Scientist: The target is the bacterial crossover junction endodeoxyribonuclease RusA: MSPHDRLLELPYPPSVNHIWRRLGSRTVLSREGRRYRASVCAALAVMRVVRMSGRLEVRVTVCPPDNRRRDLDNVQKALLDALAKGGAYRDDSQIDRLMVERGPVTPGGKVLVVITQMPGSTGEHA

The starting minibinder is: DFFDFLKEQIKQITSIDELRDFVARVTRAFKESIKDDDDDGDDDDLDEFFKEFRKMFAKMFKKLAKKQ

Here is the predicted structure of the unmutated complex.
């Protein structure tokens, strides 16, 4: 397993309905959204995640906190934005392949992330 | 659950220098997470979060100081 295939264990994000709010004409993070972003940023710092350049593959395993029905794509935007803010990569536009799967129900919930640099991505089109 | 994660990471720290580096990295990440927000004074909800984090650091600092 390459050093870039480390499994990142991250907090489960709040629901889409609770992560964003309107501020005038703008959409901004809610209080819950800001706490989530801070948690991810701190977790990445603790794990000493190195910023990856070039074209990326991101694999996400979503482990929900209970058996309630949840769409898999409900977590993606908040998670991917938090990963960029925390320094895993500069911008989610670097992601050429995003794979999302459902994992086992886990008390408190969690998200497992693997970020892999794609072949031939040494900055030619970044 | 996030504080449980931090507790497990802190337990693996074996020196005061390592702890100081850990604290500095988390503090920087916290600052970066709010850097582009539109309200400079809107830190109250994160301040309580960071306060608990600092309590965990103080306990570990005392523990490591005793082992030296």
């Amino acid at each position: 397993m390459s050093p870039h295939d480390r499994l990142l264990e991250l907090p489960y994000p709040p629901s889409v309905n609770h992560i964003w709010r309107r501020l005038g004409s703008r959409t901004v993070l809610s209080r819950e959204g800001r706490r989530y972003r801070a948690s991810v940023c701190a977790a990445l710092a603790v794990m000493r995640v190195v910023r990856m350049s070039g074209r990326l593959e991101v694999r996400v395993t979503v482990c929900p906190p209970d058996n309630r029905r949840r769409d898999l794509d409900n977590v993606q935007k908040a998670l991917l934005d938090a990963l960029a803010k925390g320094g895993a990569y500069r911008d989610d536009s670097q992601i050429d392949r995003l794979m999302v799967e459902r994992g086992p129900v886990t008390p408190g919930g969690k998200v497992l992330v693997v970020i892999t640099q794609m072949p031939g991505s040494t900055g030619e089109h970044a | 659950d996030f504080f449980d994660f931090l507790k497990e990471q802190i337990k693996q720290i074996t020196s005061i220098d390592e702890l100081r580096d850990f604290v500095a990295r988390v503090t920087r990440a916290f600052k970066e997470s709010i850097k582009d927000d539109d309200d400079d004074g809107d830190d109250d909800d994160l301040d309580e979060f960071f306060k608990e984090f600092r309590k965990m650091f103080a306990k570990m600092f005392k523990k490591l100081a005793k082992k030296q």

Colleague: All the structures and binding effects we discuss are computed predictions, not laboratory measurements.

Scientist: What do Q9H and A29G do to the binder?

Colleague: Predicted binding is stronger, so this pair becomes the template, the running best that later rounds build on. In helix 1, His9 rests on the target's Val46, as glutamine did. In helix 2, Ala29 lay against the target's Cys41, while Gly29 only grazes Cys41, Ala42 and Ala45. Binder Lys35 gains a backbone hydrogen bond to the target's Lys85, and binder Asp36 loses its salt bridge there. Removing a methyl may let the helices settle together, but neither substitution is tested alone.

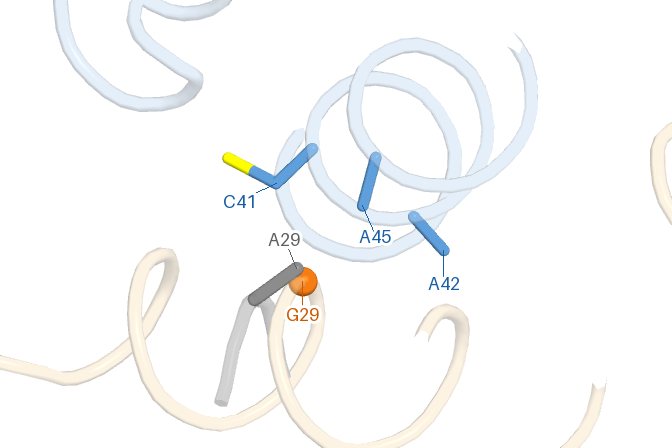
A29G near the target's Cys41, Ala42 and Ala45, with the old side chain gray, the new one orange and target residues blue. Dashes in these pictures mark polar contacts in a single prediction; the text counts only contacts that most of the models share.

Scientist: What about S33I, further along helix 2?

Colleague: Predicted affinity is far lower, with no reliable placement of the binder. Ser33 nestles against the target's Arg37, Ala38 and Cys41, with a backbone hydrogen bond to Arg37. A branched isoleucine probably needs more room than that spot offers.

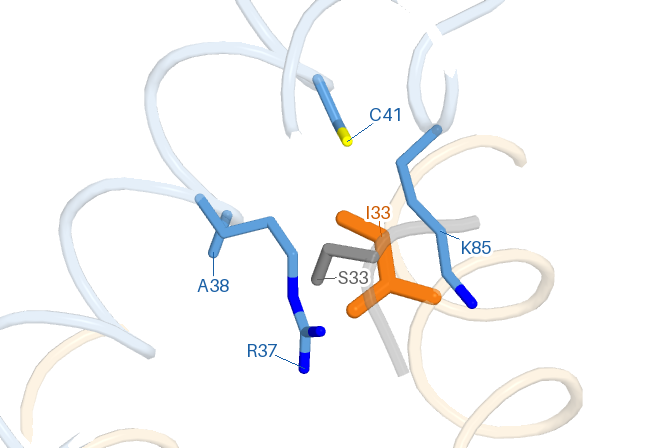
S33I laid onto the earlier design's pose, with the target's Arg37, Ala38, Cys41 and Lys85.

Scientist: And K35E, in the loop after that helix?

Colleague: Computed binding goes down. Glutamate keeps the backbone hydrogen bond to the target's Lys85, so the contacts don't explain it. One possibility is that another negative charge unsettles this aspartate-rich loop.

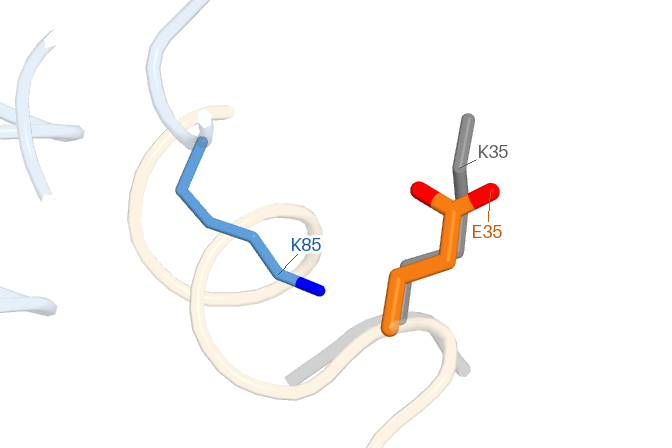
K35E beside the target's Lys85.

Scientist: Back at position 33, how does S33A fare?

Colleague: Predicted binding is essentially unchanged, so the template keeps serine. Alanine touches the same Arg37, Ala38 and Cys41 on the target, though the backbone hydrogen bond drops out. The serine hydroxyl seems dispensable.

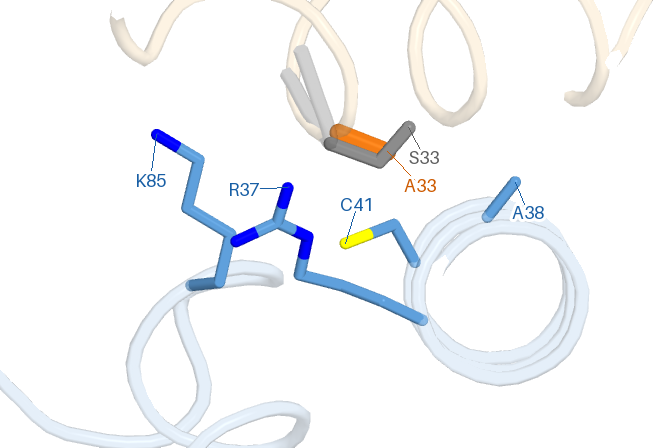
S33A with the target's Arg37, Ala38, Cys41 and Lys85.

Scientist: Suppose helix 2 takes F22M and S33D together?

Colleague: The modelled interaction gets weaker. Met22 keeps phenylalanine's contact with the target's Val46 and adds Ala45. Asp33 trades serine's snug fit for salt bridges to the target's Arg37 and Lys85, but also approaches its negative Asp81. The binder shifts, and its Arg25 loses a hydrogen bond to the backbone of target Ala45. The new charge pairs apparently don't make up for that rearrangement.

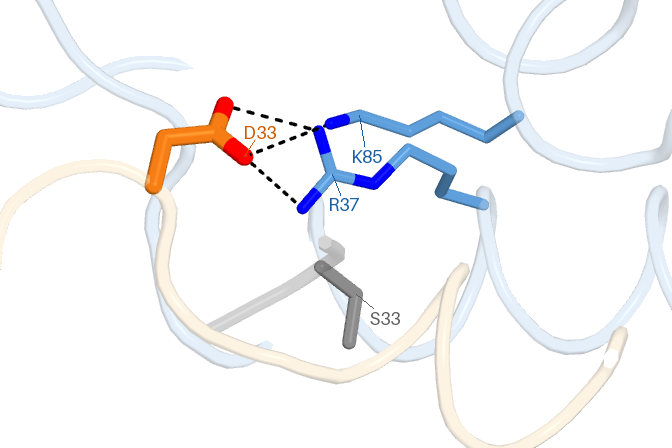
S33D with the target's Arg37 and Lys85, the old binder laid onto the new pose.

Scientist: What happens with R25W?

Colleague: Computed binding drops sharply, and the binder's position becomes uncertain. Arg25, in helix 2, lies along the target's Ala45, Val46 and Arg48 and hydrogen-bonds to the Ala45 backbone. A rigid indole probably cannot copy that slender, flexible reach.

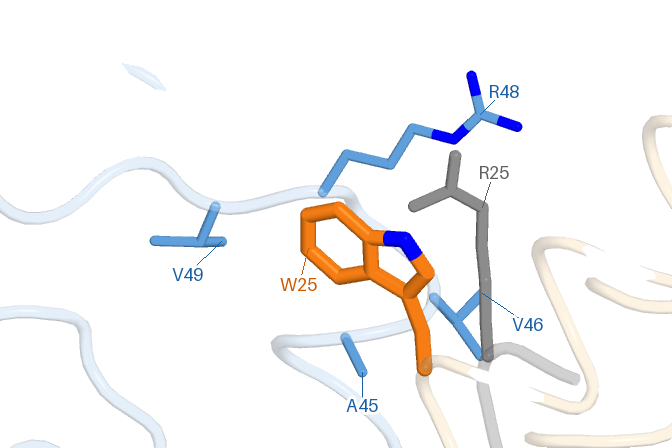
R25W with the target's Ala45, Val46, Arg48 and Val49.

Scientist: Next is E32L with D37R.

Colleague: Predicted affinity stays about level, and the template stands. In helix 2, Glu32 skims the target's Lys85, and leucine skims Gly86 too. In the loop, binder Asp37 had a salt bridge to target Arg37, whereas the new arginine finds no lasting partner. Binder Arg25 also loses its hydrogen bond. Either these changes matter little or they offset each other.

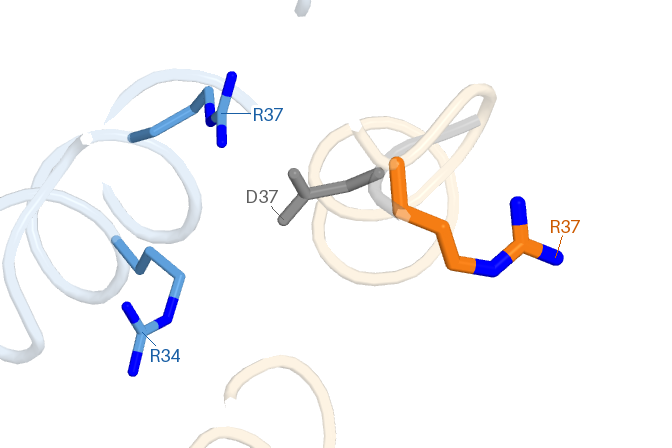
The binder's D37R near the target's Arg34 and Arg37.

Scientist: How about D1N, R25E and D36Y?

Colleague: Predicted binding is weaker. Residue 1 only brushes the target either way, and Tyr36 loses aspartate's faint touch on target Lys85. Glu25 still lies on the target's Ala45 and Val46 but lacks the hydrogen bond and the Arg48 contact. Removing the like-charge pairing with Arg48 sounds helpful, yet arginine's length and hydrogen bonding may be worth more. The accompanying substitutions leave that uncertain.

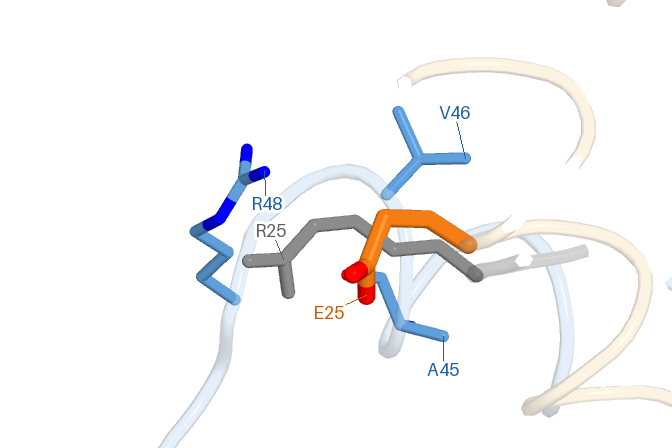
R25E with the target's Ala45, Val46 and Arg48.

Scientist: What comes of F5V, S33A and F49Y?

Colleague: Computed binding goes up, and all three enter the template. In helix 1, Phe5 touched the target's Ala43; Val5 instead meets Glu9, Leu10 and Pro11, while binder Leu6 gains contact with target Val46. Ala33 keeps serine's contacts, this time including the backbone hydrogen bond. In helix 3, Tyr49 lies on the target's Arg35 as phenylalanine did, and adds a hydrogen bond to Ser39. Since S33A alone was neutral, the gain plausibly involves the other two.

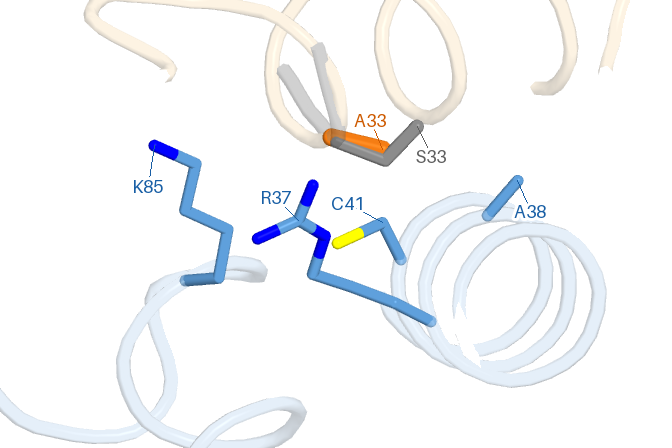
S33A alongside the target's Arg37, Ala38, Cys41 and Lys85.

Scientist: And H9Y with F22L?

Colleague: That pair lowers predicted affinity. Both binder positions still touch the target's Val46, and Tyr9 extends to Met47. However, binder Leu6 loses Val46 and binder Val5 loses Pro11. Reshaping this hydrophobic cluster may displace helix 1.

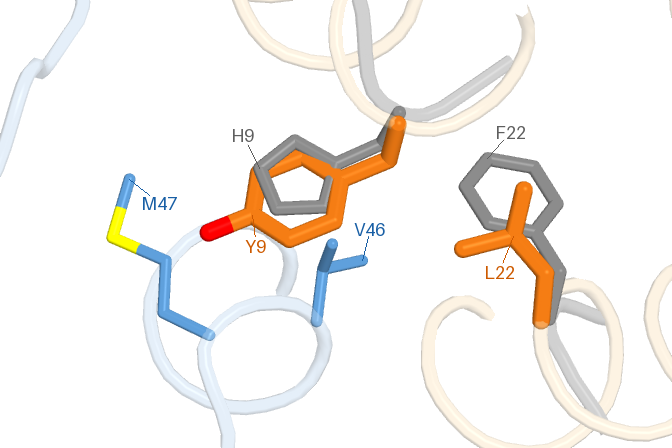
H9Y and F22L with the target's Val46 and Met47.

Scientist: What do E32G and L46I give?

Colleague: The modelled interaction gets much weaker. Gly32 still grazes the target's Lys85, and Ile46, in helix 3, meets Arg34 and Arg35 as leucine did. Elsewhere, binder Lys35 loses its backbone hydrogen bond, and a salt bridge from binder Asp42 to target Arg21 disappears. That hardly explains so large a fall. Glycine and isoleucine both favor helices less than the residues they replace, which might contribute.

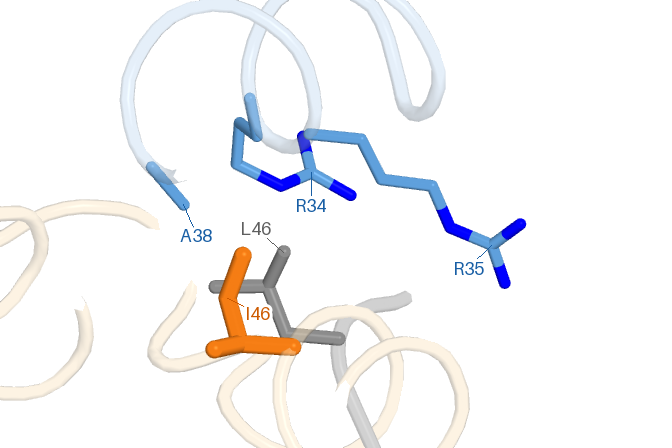
L46I with the target's Arg34, Arg35 and Ala38.

Scientist: Then L6V with D45E?

Colleague: Predicted binding is far weaker, and no dependable docking emerges. Leu6 covers the target's Ala43 and Val46, which a shorter valine may not reach. Asp45, in helix 3, lies against the target's Arg31 and forms a salt bridge with it; glutamate keeps the charge but moves it outward. Either could be responsible.

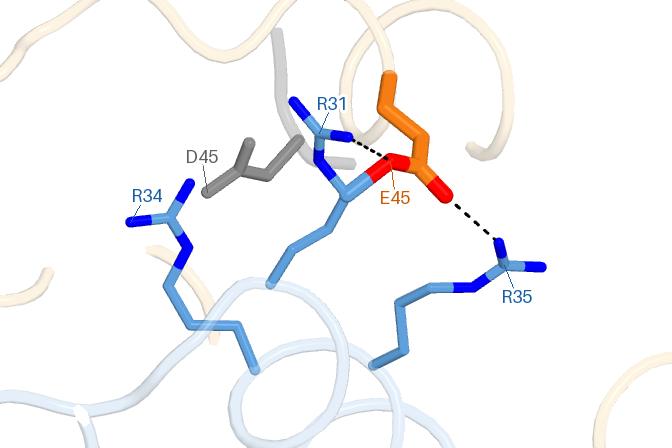
D45E with the target's Arg31, Arg34 and Arg35.

Scientist: Where do D1P, F22Y and L46V lead?

Colleague: To lower predicted affinity. Pro1 gives up aspartate's glancing contacts, and Tyr22 stays on the target's Val46. Binder Val46 keeps target Arg34 but, unlike leucine, misses Arg35. Binder Phe2 also loses the target's Ser39 and Ala42. Both β-branched replacements for Leu46 appear in designs with weaker predicted binding, hinting that leucine's shape matters, though neither comes alone.

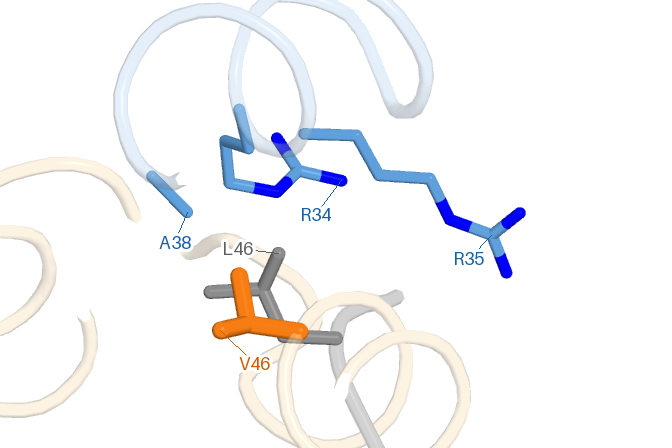
The binder's L46V with the target's Arg34, Arg35 and Ala38.

Scientist: What does E32I do by itself?

Colleague: The modelled interaction gets stronger, and Ile32 joins the template. Where glutamate skimmed only the target's Lys85, isoleucine lightly touches Cys41, Lys85 and Gly86. A nonpolar side chain may suit this edge, although leucine brought no net gain when paired with D37R, and such light contacts are a thin explanation. The binder's Tyr49 hydrogen bond and Asp42 salt bridge both vanish, so neither seems essential.

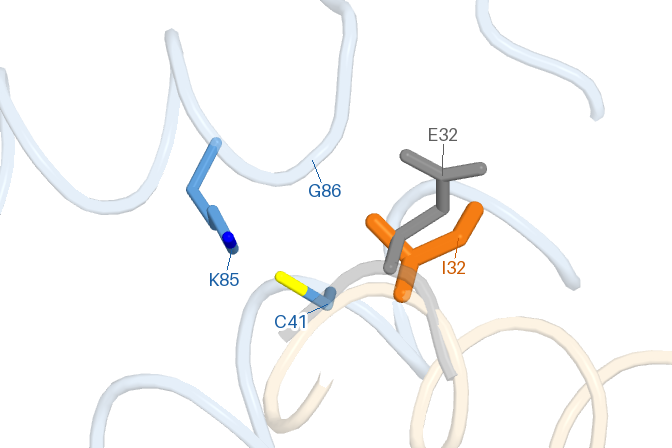
E32I with the target's Cys41, Lys85 and Gly86.

Scientist: And K66A, near the end of helix 3?

Colleague: Computed binding holds about steady, so the template keeps lysine. Neither side chain has a persistent contact with the target, which fits the lack of effect.

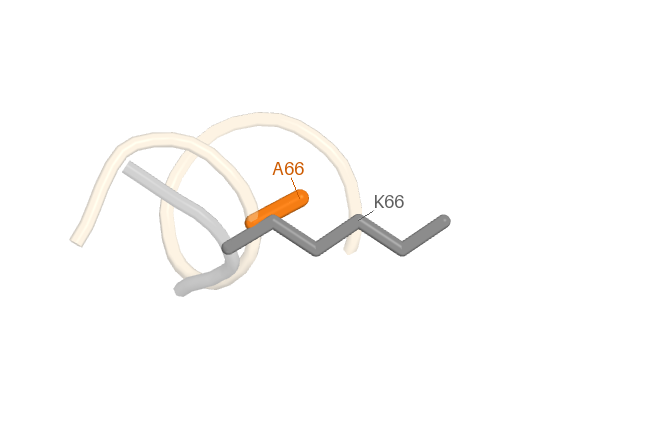
K66A, with no target residue close enough to be drawn.

Scientist: What about F30W, D36M and G41W?

Colleague: Predicted affinity is lower. In helix 2, Trp30 covers the target's Ala38 and Ala42 as phenylalanine did. In the loop, Met36 replaces the template's re-formed salt bridge to target Lys85 with a nonpolar contact. Trp41 reaches the target's Arg34 and Arg35, which glycine left alone, but binder Leu46 loses both, and binder Ala33 loses its backbone hydrogen bond. The added bulk seems to displace existing contacts.

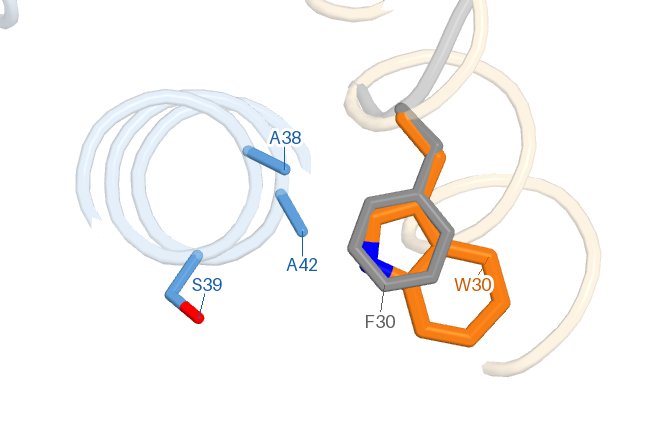
F30W with the target's Ala38, Ser39 and Ala42.

Scientist: How does A33Q turn out?

Colleague: Computed binding falls steeply, and the complex has no trustworthy arrangement. Ala33 sits close against the target's Arg37, Ala38 and Cys41. Polar glutamine fares like nonpolar isoleucine did here, suggesting that size is the obstacle.

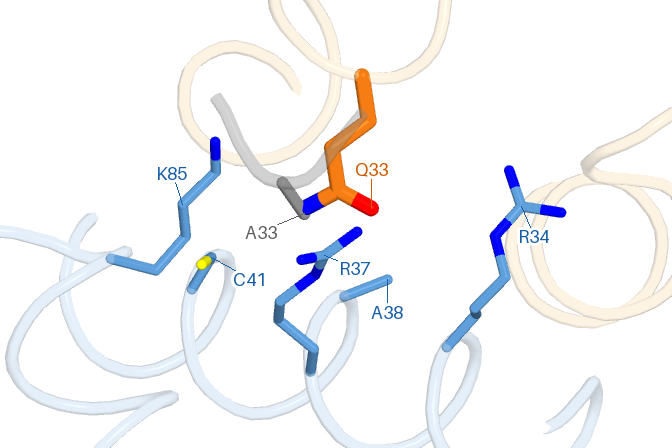
A33Q laid onto the earlier design's pose, with the target's Arg34, Arg37, Ala38, Cys41 and Lys85.

Scientist: Which design comes out best overall?

Colleague: The template carrying F5V, Q9H, A29G, E32I, S33A and F49Y. Its predicted binding is far stronger than the starting design's, and its interface is modelled with confidence. The sequence is: DFFDVLKEHIKQITSIDELRDFVARVTRGFKIAIKDDDDDGDDDDLDEYFKEFRKMFAKMFKKLAKKQ

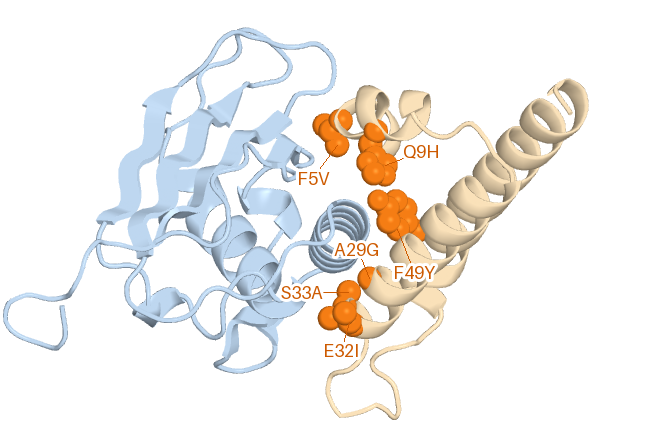
The final complex, with the target pale blue, the binder pale orange and side chains that differ from the start as orange spheres.

Scientist: So what does this target want from a binder?

Colleague: The predictions favor nonpolar cover along the target helix from Ala38 to Val46, supplied by the binder's Phe2, Leu6, Phe22, Val26 and Phe30, with His9 beside them. Binder Val5 reaches the neighboring strand. Where helix 2 passes the target's Cys41, they favor small residues, glycine at 29 and alanine or serine at 33, with isoleucine at the edge at 32. Binder position 25 does best with arginine, reaching the target's Ala45 backbone.

The target's basic patch is met by binder Asp36 at Lys85, and Asp43 and Asp45 at Arg34, while binder Leu46 and Tyr49 lie along Arg35. The clearest things to avoid are larger side chains at binder position 33, tryptophan at 25 and glutamate at 35. Shortening Leu6, lengthening Asp45, replacing Leu46 and adding bulk to the loop also look unfavorable, though that evidence comes only from combined substitutions.